Q: An arginine in a target loop sits between the heavy and light chains of this antibody Fv. The target is a 2Fe-2S iron-sulfur cluster binding domain-containing protein from Chitinophagaceae.

Target sequence: MQQKDISITVLIDEDRYELNTYEREYRNVMALIQDNLCPDEFGECGGQGRCCTCLVEVLNKNIELPAPQGNEAATLAKHHVTGPARRLSCHLLIDRKLNNLEIKLCRE

Starting antibody: VH: EVQLVESGGGLMRPGGSLKLSCAASGFTIGDYIMSWVRQTPEKRLEWVAYIDPGDGNAYYADTEKGRFTISRDNAKNTLYLQLSSLKIEDTAMYYCVRDDLGDDSFLYWGQGTSVTVSS VL: DIKMTQSPSSMYASLGERVTFTCKASQDIHNWLSWFQQRPGKSPKTLIYRATNLADGVPSRFSGSGSGQDYSLTISSLEYEDMGVYFCLQEFKEPLTFGGGTKLELK

This is the structural model for those sequences.
Amino acid sequence: MQQKDISITVLIDEDRYELNTYEREYRNVMALIQDNLCPDEFGECGGQGRCCTCLVEVLNKNIELPAPQGNEAATLAKHHVTGPARRLSCHLLIDRKLNNLEIKLCRE
Amino acid sequence: EVQLVESGGGLMRPGGSLKLSCAASGFTIGDYIMSWVRQTPEKRLEWVAYIDPGDGNAYYADTEKGRFTISRDNAKNTLYLQLSSLKIEDTAMYYCVRDDLGDDSFLYWGQGTSVTVSS
Amino acid sequence: DIKMTQSPSSMYASLGERVTFTCKASQDIHNWLSWFQQRPGKSPKTLIYRATNLADGVPSRFSGSGSGQDYSLTISSLEYEDMGVYFCLQEFKEPLTFGGGTKLELK
């Protein structure tokens, strides 16, 4: 039996959701959000180099996330996204480091 | 520009060991999820193992029961798969795969290296 | 594990014909689906990602559609170089799982 020992808090507008999962249940944080919350207009970007639909802001002050990985840095730069707190949820792999992650969906 | 070249396959007897290599060029191997995917003689594709970017956490398909080890050497920009305790059902073409991650995800496949296990 | 079903294992078609491949997931995969082509003797090549996006360098006669559990790949007018095996892959949940493939042959 796989225990759901990773908790991720997701803010959508003013609503707060706590999602529980385990390491590698989902491909990434975007997939977790889609399966559990199914937000309107989340993950709807098609084509190349989009950041507007899976972009999240990390609210934690003390969490240490890996540097942007894969093509994440190039995608963020292409869309002129600045600041270390803004990440693509589709590039956030769910492992133990993400326990207690708090993120806000960016609707820009 | 992105190239993945596998090597190290061959003909083996059951119980043997073999180390596969994948030389990558055009990108930094440690920045991506790197995977081994195999294709059986019946042409079915099966995920075998992958290694995460950064710290390099490794994950394996349940069917190999700890017989395989994925690793990488960032200095050589090379991915490895150590096959041990080989079985006849491990006979396959083994592909090295780069995963671009995200909703733009795009798999880049190597040319494959053949492993045949027979008695 | 999410099961990906492609059936039948083979299909026959004539040059110039419209060809449609289908792939069914055992649960909603939210368009996390890729299509691959494997020509005889070659490694797989990505045709479509995220269910509908055409990969760079892939001819426009290829298109992807579908949502939820049901996905399709269409070749609008079959050409000789399109012969081979076509696979789908889900990337929604781990482990990543492939369909069994459909072989496309000339009549």
């Amino acid at each position: 039996m796989q225990q759901k020992d990773i908790s991720i808090t997701v803010l959508i507008d003013e609503d707060r959701y706590e999602l529980n999962t385990y390491e590698r249940e989902y491909r990434n944080v975007m997939a977790l959000i889609q399966d559990n919350l199914c937000p309107d207009e989340f993950g709807e970007c098609g084509g190349q180099g989009r950041c507007c639909t899976c972009l999240v802001e990390v609210l934690n002050k003390n969490i240490e996330l890996p540097a942007p990985q894969g093509n994440e840095a190039a995608t963020l730069a292409k869309h002129h996204v600045t600041g270390p707190a803004r990440r693509l949820s589709c590039h956030l792999l769910i492992d133990r480091k993400l326990n207690n992650l708090e993120i806000k969906l960016c609707r820009e | 520009e992105v190239q993945l070249v596998e090597s190290g396959g061959g003909l083996m007897r059951p119980g043997g060991s073999l180390k596969l290599s994948c030389a990558a060029s055009g990108f930094t191997i440690g920045d991506y999820i790197m995977s081994w995917v195999r294709q059986t003689p019946e042409k079915r594709l099966e995920w075998v193992a992958y290694i995460d970017p950064g710290d390099g956490n490794a994950y394996y398909a349940d069917t190999e029961k700890g017989r395989f080890t994925i690793s990488r050497d960032n200095a050589k920009n090379t991915l490895y798969l150590q096959l041990s305790s080989l079985k006849i059902e491990d006979t396959a073409m083994y592909y090295c795969v780069r995963d671009d991650l995200g909703d733009d995800s795009f798999l880049y496949w190597g040319q494959g290296t053949s492993v045949t296990v027979s008695s | 594990d999410i099961k990906m079903t492609q059936s039948p294992s083979s299909m026959y078609a004539s040059l110039g014909e419209r060809v449609t491949f289908t792939c069914k997931a055992s649960q909603d995969i939210h368009n996390w689906l890729s299509w691959f082509q494997q020509r005889p003797g070659k490694s797989p090549k990505t045709l479509i990602y995220r269910a509908t996006n055409l990969a760079d360098g892939v001819p426009s006669r290829f298109s992807g559609s579908g949502s939820g559990q049901d996905y399709s790949l269409t070749i609008s007018s079959l050409e000789y170089e399109d012969m081979g095996v076509y696979f789908c892959l889900q990337e929604f949940k781990e482990p990543l799982t492939f369909g069994g493939g459909t072989k496309l042959e000339l009549k």

How should I read the site?

A: That arginine is R27. Numbering is sequential along each chain; H: and L: mark heavy and light residues, and unprefixed residues are the target's. All structures and binding changes are computed from modelled interfaces, not measured.

Q: With the starting antibody as the baseline, what does H:Y59L + H:D99P + L:E91K do? H:Y59 hydrogen-bonds to E23 and lies against R24, H:D99 salt-bridges R27, and L:E91 grazes R27.

A: Predicted affinity decreases sharply, and no reliable pose emerges. Removing two acids and adding a lysine beside R27 plausibly makes its surroundings too positive.

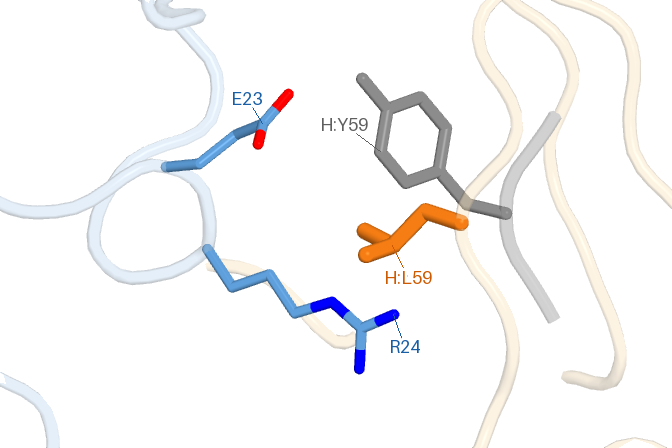
H:Y59L near E23 and R24, with old side chains gray, new ones orange and target residues blue. In every panel, a dashed line is a polar contact in that particular model; only those that persist from model to model count as bonds in the text.

Q: And H:P53L + H:L101V + H:G102H? H:P53 touches Q69 and L93, H:L101 rests on H91, and H:G102 skims C90 and H91.

A: The calculation strongly disfavors it and cannot place the antibody confidently. Histidine may crowd the space glycine leaves in CDR-H3, though that is a guess.

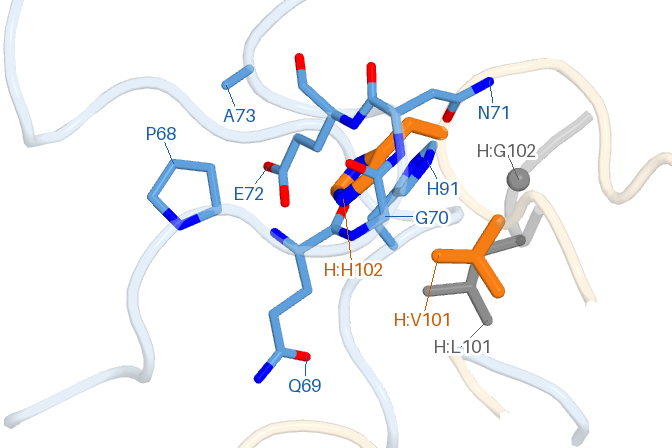
H:L101V and H:G102H, overlaid on the earlier pose, near Q69, G70 and H91.

Q: What about H:D99N + L:Y49F + L:F92G? H:D99 pairs with R27, and framework L:Y49 has no lasting contact. L:F92 covers Y26, A31 and D35, with a backbone hydrogen bond to R27.

A: Predicted affinity decreases steeply, leaving no trustworthy pose. Glycine removes a broad aromatic surface and may loosen CDR-L3.

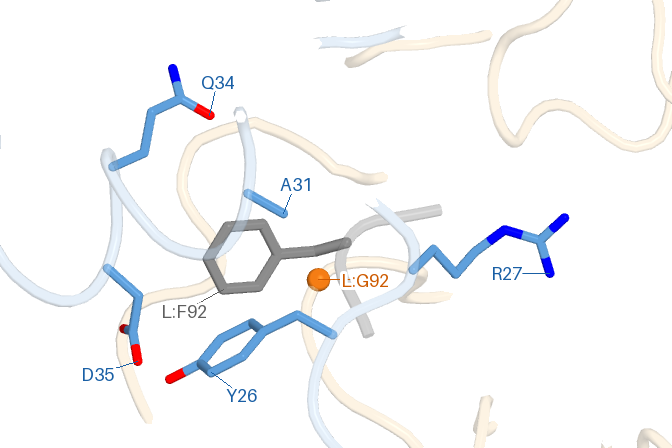
L:F92G beside Y26, R27, A31 and D35.

Q: How does H:D31N + H:D99L + L:L96M fare? H:D31 shares a backbone hydrogen bond with G70, while H:D99 and L:L96 both contact R27.

A: Predicted affinity is essentially unchanged, so the baseline stays. H:N31 only brushes Q69, H:L99 only brushes R27, and L:M96 loses contact. A new backbone bond from H:D100 to R27 may compensate. The H:D99 salt bridge appears dispensable here, so its loss alone is unlikely to explain the earlier decreases.

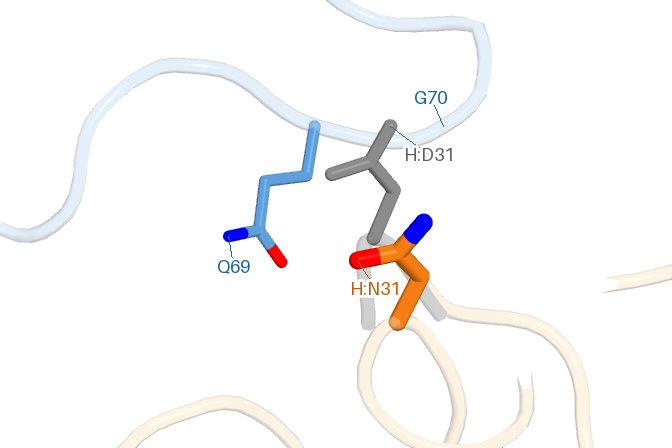
H:D31N near Q69 and G70.

Q: Take H:P53R + H:D103E + L:N53L. H:P53 meets Q69 and L93, H:D103 lightly touches residues including C45 and R50, and L:N53 has no stable partner.

A: Predicted affinity increases, and all three mutations enter the baseline. H:R53 hydrogen-bonds to the H91 backbone, H:E103 reaches R50 and bonds to the C51 backbone, and L:L53 meets G46. H:Y50 also gains L93, while H:D31 loses its G70 bond. Longer polar side chains probably help by reaching exposed backbone, but the credit is shared.

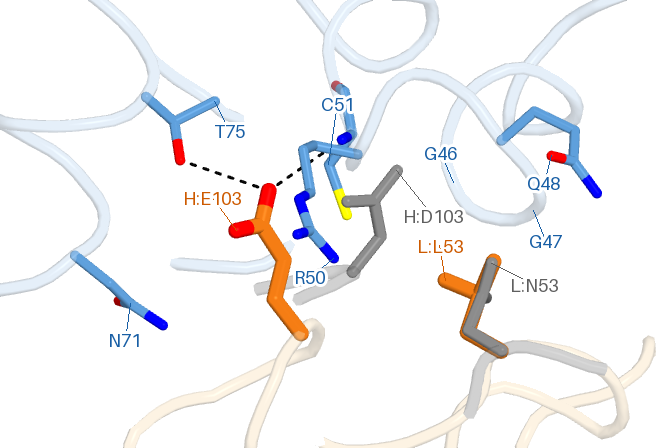
H:D103E and L:N53L near G46, R50 and C51, with the old binder overlaid on the new pose.

Q: From there, H:L101E + L:W32R? H:L101 touches H91 and bonds to it through its backbone. L:W32 covers N28, M30 and C90 and hydrogen-bonds to Q34.

A: It is heavily disfavored by the calculation. H:E101 leaves H91 to salt-bridge R27, and L:R32 keeps only M30. The added charge pair seemingly cannot replace the lost aromatic coverage.

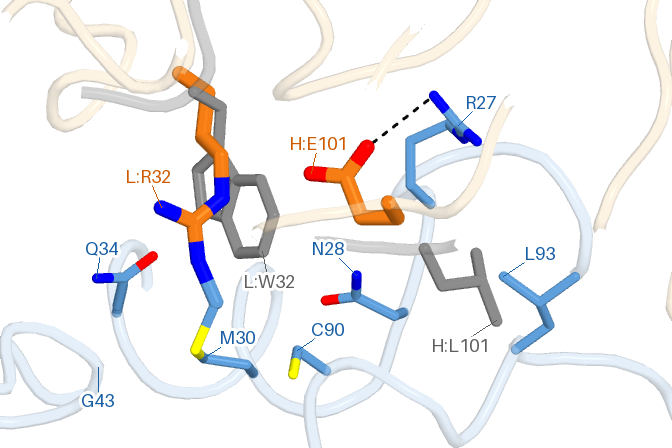
H:L101E and L:W32R near R27, N28, M30 and Q34.

Q: What happens with H:Y50D + H:Y59G + L:T52Y? H:Y50 touches L93, H:Y59 engages E23 and R24, and L:T52 has no regular contact.

A: Predicted affinity decreases greatly, and the pose shifts. H:D50 salt-bridges R24 and R27, but H:G59 scarcely meets R24 and L:Y52 only skims G46. The original tyrosines may supply a shape that charge alone cannot.

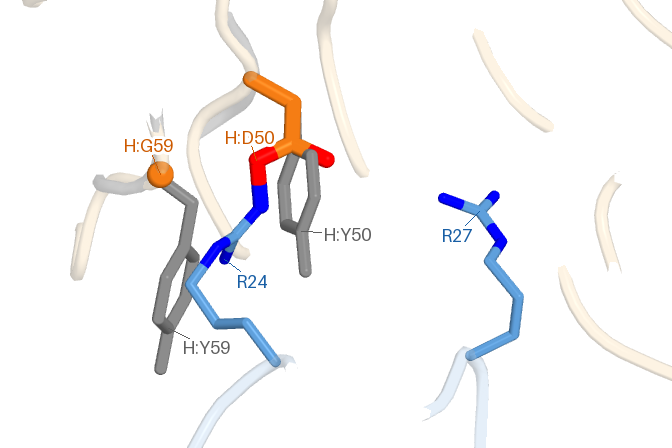
H:Y59G and H:Y50D near R24 and R27, with the old binder overlaid on the new pose.

Q: Within CDR-H3, how about H:D100E + H:L101G + H:E103D? H:D100 grazes N71 and H91, H:L101 holds H91, and H:E103 contacts R50 and C51.

A: The calculation has no real preference, and the baseline stands. H:E100 hydrogen-bonds to N71, H:G101 nearly releases H91, and H:D103 settles against C45 and C90. Gains and losses may cancel; neither the leucine nor the longer acid looks essential.

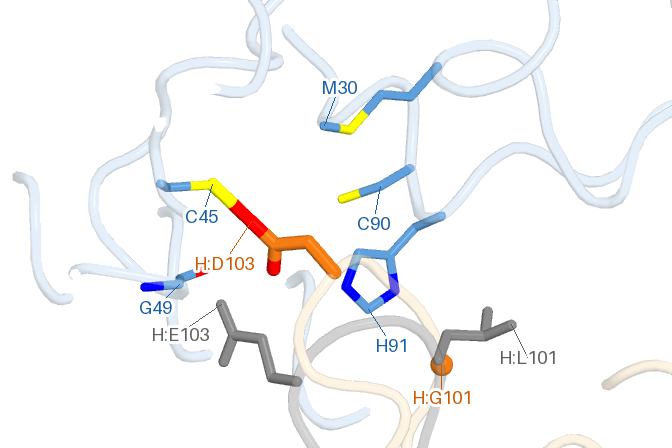
H:E103D and H:L101G near C45, C90 and H91, with the old binder overlaid on the new pose.

Q: Consider L:H30L + L:L53Q + L:F92R. L:H30 touches Q34, L:L53 touches G46, and L:F92 spans Y26, A31 and D35.

A: Predicted affinity decreases by a wide margin. L:L30 moves to D35 and L:Q53 disengages. L:R92 hydrogen-bonds to Y26 and salt-bridges D35 but gives up A31, and L:K93 loses Y26. This patch probably prefers a flat, nonpolar ring.

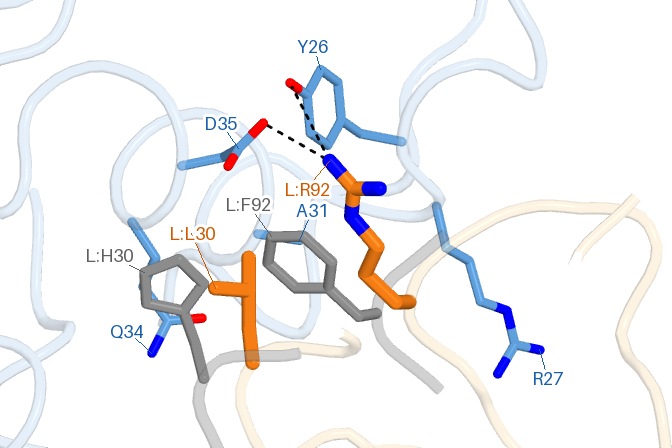
L:F92R and L:H30L near Y26, A31, Q34 and D35.

Q: And H:Y50Q + L:L53W + L:L96T? The old residues rest against L93, G46 and R27, respectively.

A: The calculation disfavors it strongly, and the antibody sits differently. H:Q50 only grazes R24 and R27, L:T96 loses contact, and L:W53 meets Q48. Less nonpolar support near R27, or extra bulk by G46, could drive the shift.

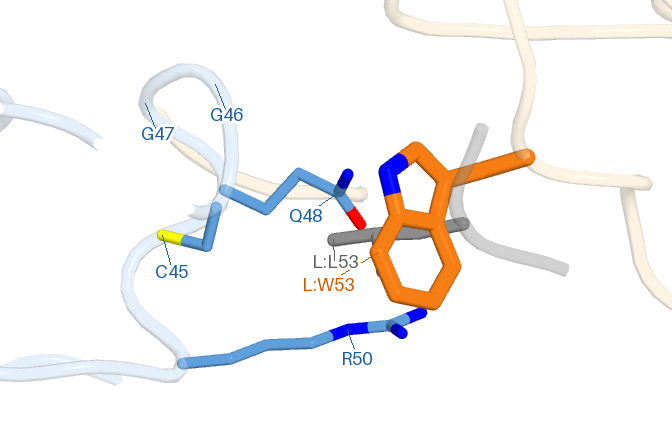
L:L53W near G46, G47 and Q48.

Q: What of L:R50A + L:F92L? L:R50 brushes M30, Q34 and G43, while L:F92 lies across Y26, A31 and D35.

A: Predicted affinity decreases. L:A50 touches G46, and L:L92 keeps A31, D35 and the R27 backbone bond but loses Y26. Leucine may be too small to cover the whole patch, though L:R50A could also contribute.

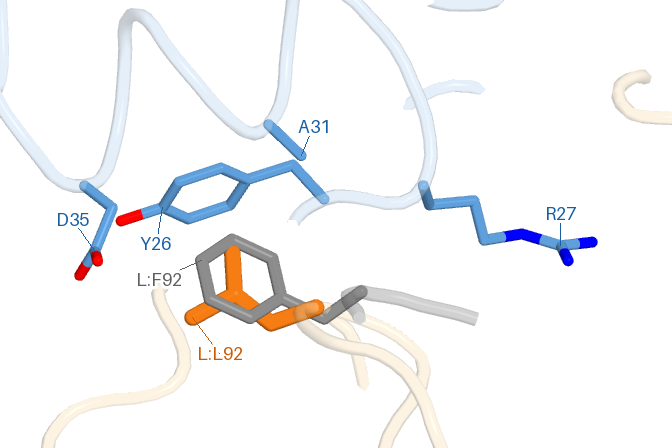
L:F92L near Y26, R27, A31 and D35.

Q: How about H:Y32D + L:L53T + L:E94L? H:Y32 rests on G70 and L:L53 on G46. L:E94 lies against R24 and R27, salt-bridging both.

A: There is a large decrease in predicted affinity, with no dependable pose. Each mutation alters an existing contact, so the cause remains unclear.

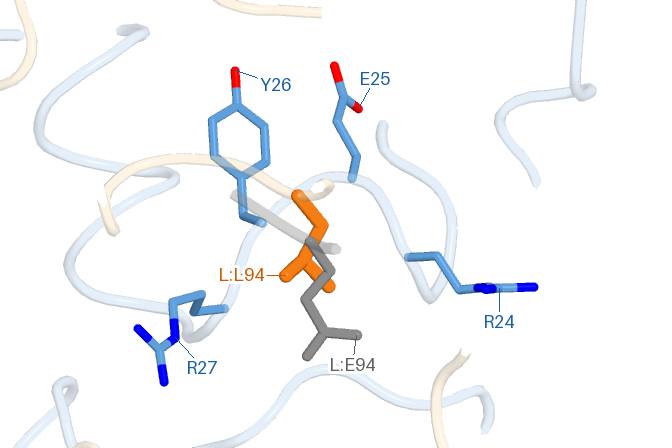
L:E94L near R24, E25, Y26 and R27.

Q: Take H:L101D + L:H30P + L:R50S. H:L101 holds H91, L:H30 touches Q34, and L:R50 skims M30, Q34 and G43.

A: It is disfavored by the calculation. H:D101 meets Q48 and makes backbone bonds to N71 and H91, while L:S50 bonds to the C45 backbone. However, L:P30 almost leaves Q34, and L:F92 loses Y26 and its R27 bond. That light-chain disruption may outweigh the gains.

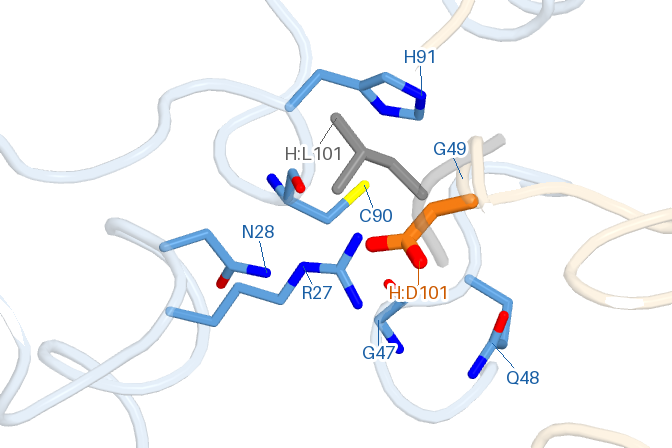
H:L101D near Q48, C90 and H91.

Q: What does L:W32Y + L:E94M do? L:W32 covers N28, M30 and C90 and bonds to Q34; L:E94 salt-bridges R24 and R27.

A: The calculation favors it, and both mutations join the baseline. L:Y32 lies along M30, A31 and Q34, retaining the hydrogen bond. L:M94 still touches both arginines and adds a backbone bond with E25. Meanwhile, L:E91 salt-bridges R27 and H:Y50 hydrogen-bonds to R24, perhaps covering for the lost acid. Flexible methionine may fit where branched leucine does not, although their companion mutations differ.

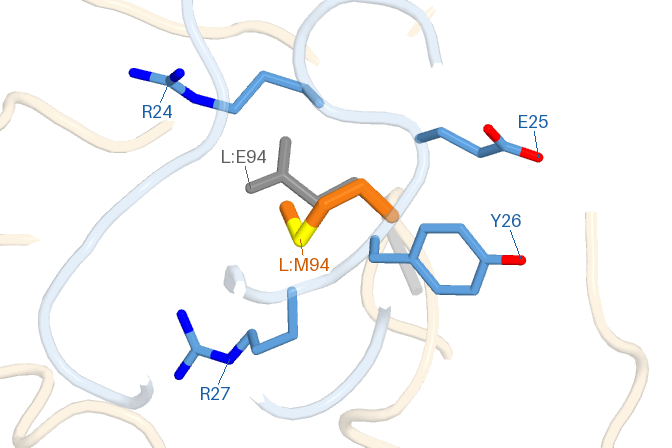
L:E94M near R24, E25, Y26 and R27.

Q: And H:I33L + H:N57K + L:Y32F? H:I33 touches L93, H:N57 grazes R24 and D95, and L:Y32 lines the M30 helix, bonding to Q34.

A: Predicted affinity increases, and these mutations are kept. H:K57 salt-bridges E23 and D95, and H:D52 no longer sits close to the like-charged D95. H:L33 only brushes R27 and L93. L:F32 preserves the helix contacts without the hydrogen bond, suggesting the ring matters more. Better charge matching is a plausible, though unisolated, reason for the gain.

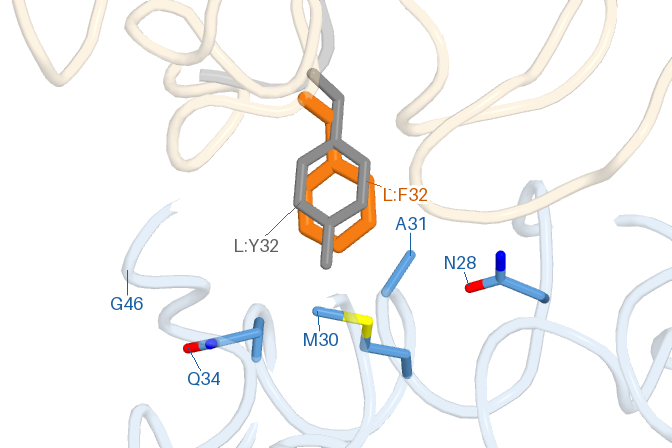
L:Y32F near M30, A31 and Q34.

Q: Which design comes out best overall?

A: That one, with a confidently modelled interface and a large increase in predicted affinity over the start. It carries H:I33L + H:P53R + H:N57K + H:D103E + L:W32F + L:N53L + L:E94M.

Its sequence: VH: EVQLVESGGGLMRPGGSLKLSCAASGFTIGDYLMSWVRQTPEKRLEWVAYIDRGDGKAYYADTEKGRFTISRDNAKNTLYLQLSSLKIEDTAMYYCVRDDLGEDSFLYWGQGTSVTVSS VL: DIKMTQSPSSMYASLGERVTFTCKASQDIHNFLSWFQQRPGKSPKTLIYRATLLADGVPSRFSGSGSGQDYSLTISSLEYEDMGVYFCLQEFKMPLTFGGGTKLELK

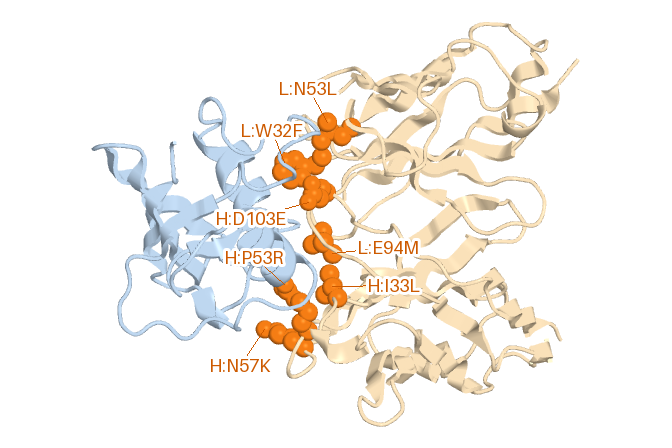
The final complex, with the target pale blue, the binder pale orange and side chains changed from the start as orange spheres.

Q: So what does this target want from a binder?

A: The predictions favor aromatic rings at L:32 and L:92, covering Y26, M30, A31, Q34 and D35, and tyrosines at H:50 and H:59 against R24. Around R27 they favor acids at H:99 and L:91, though the former can be spared, with nonpolar support from L:M94 and L:L96. Long charged side chains suit the edges: H:K57 by E23 and D95, and H:R53 and H:E103 reaching the H91 and C51 backbones. Leucine suits L:53.

They disfavor designs that remove those rings, make R27's surroundings more positive or put an acid at H:101, even when new salt bridges appear. Since mutations always come in groups here, each positional preference remains an inference.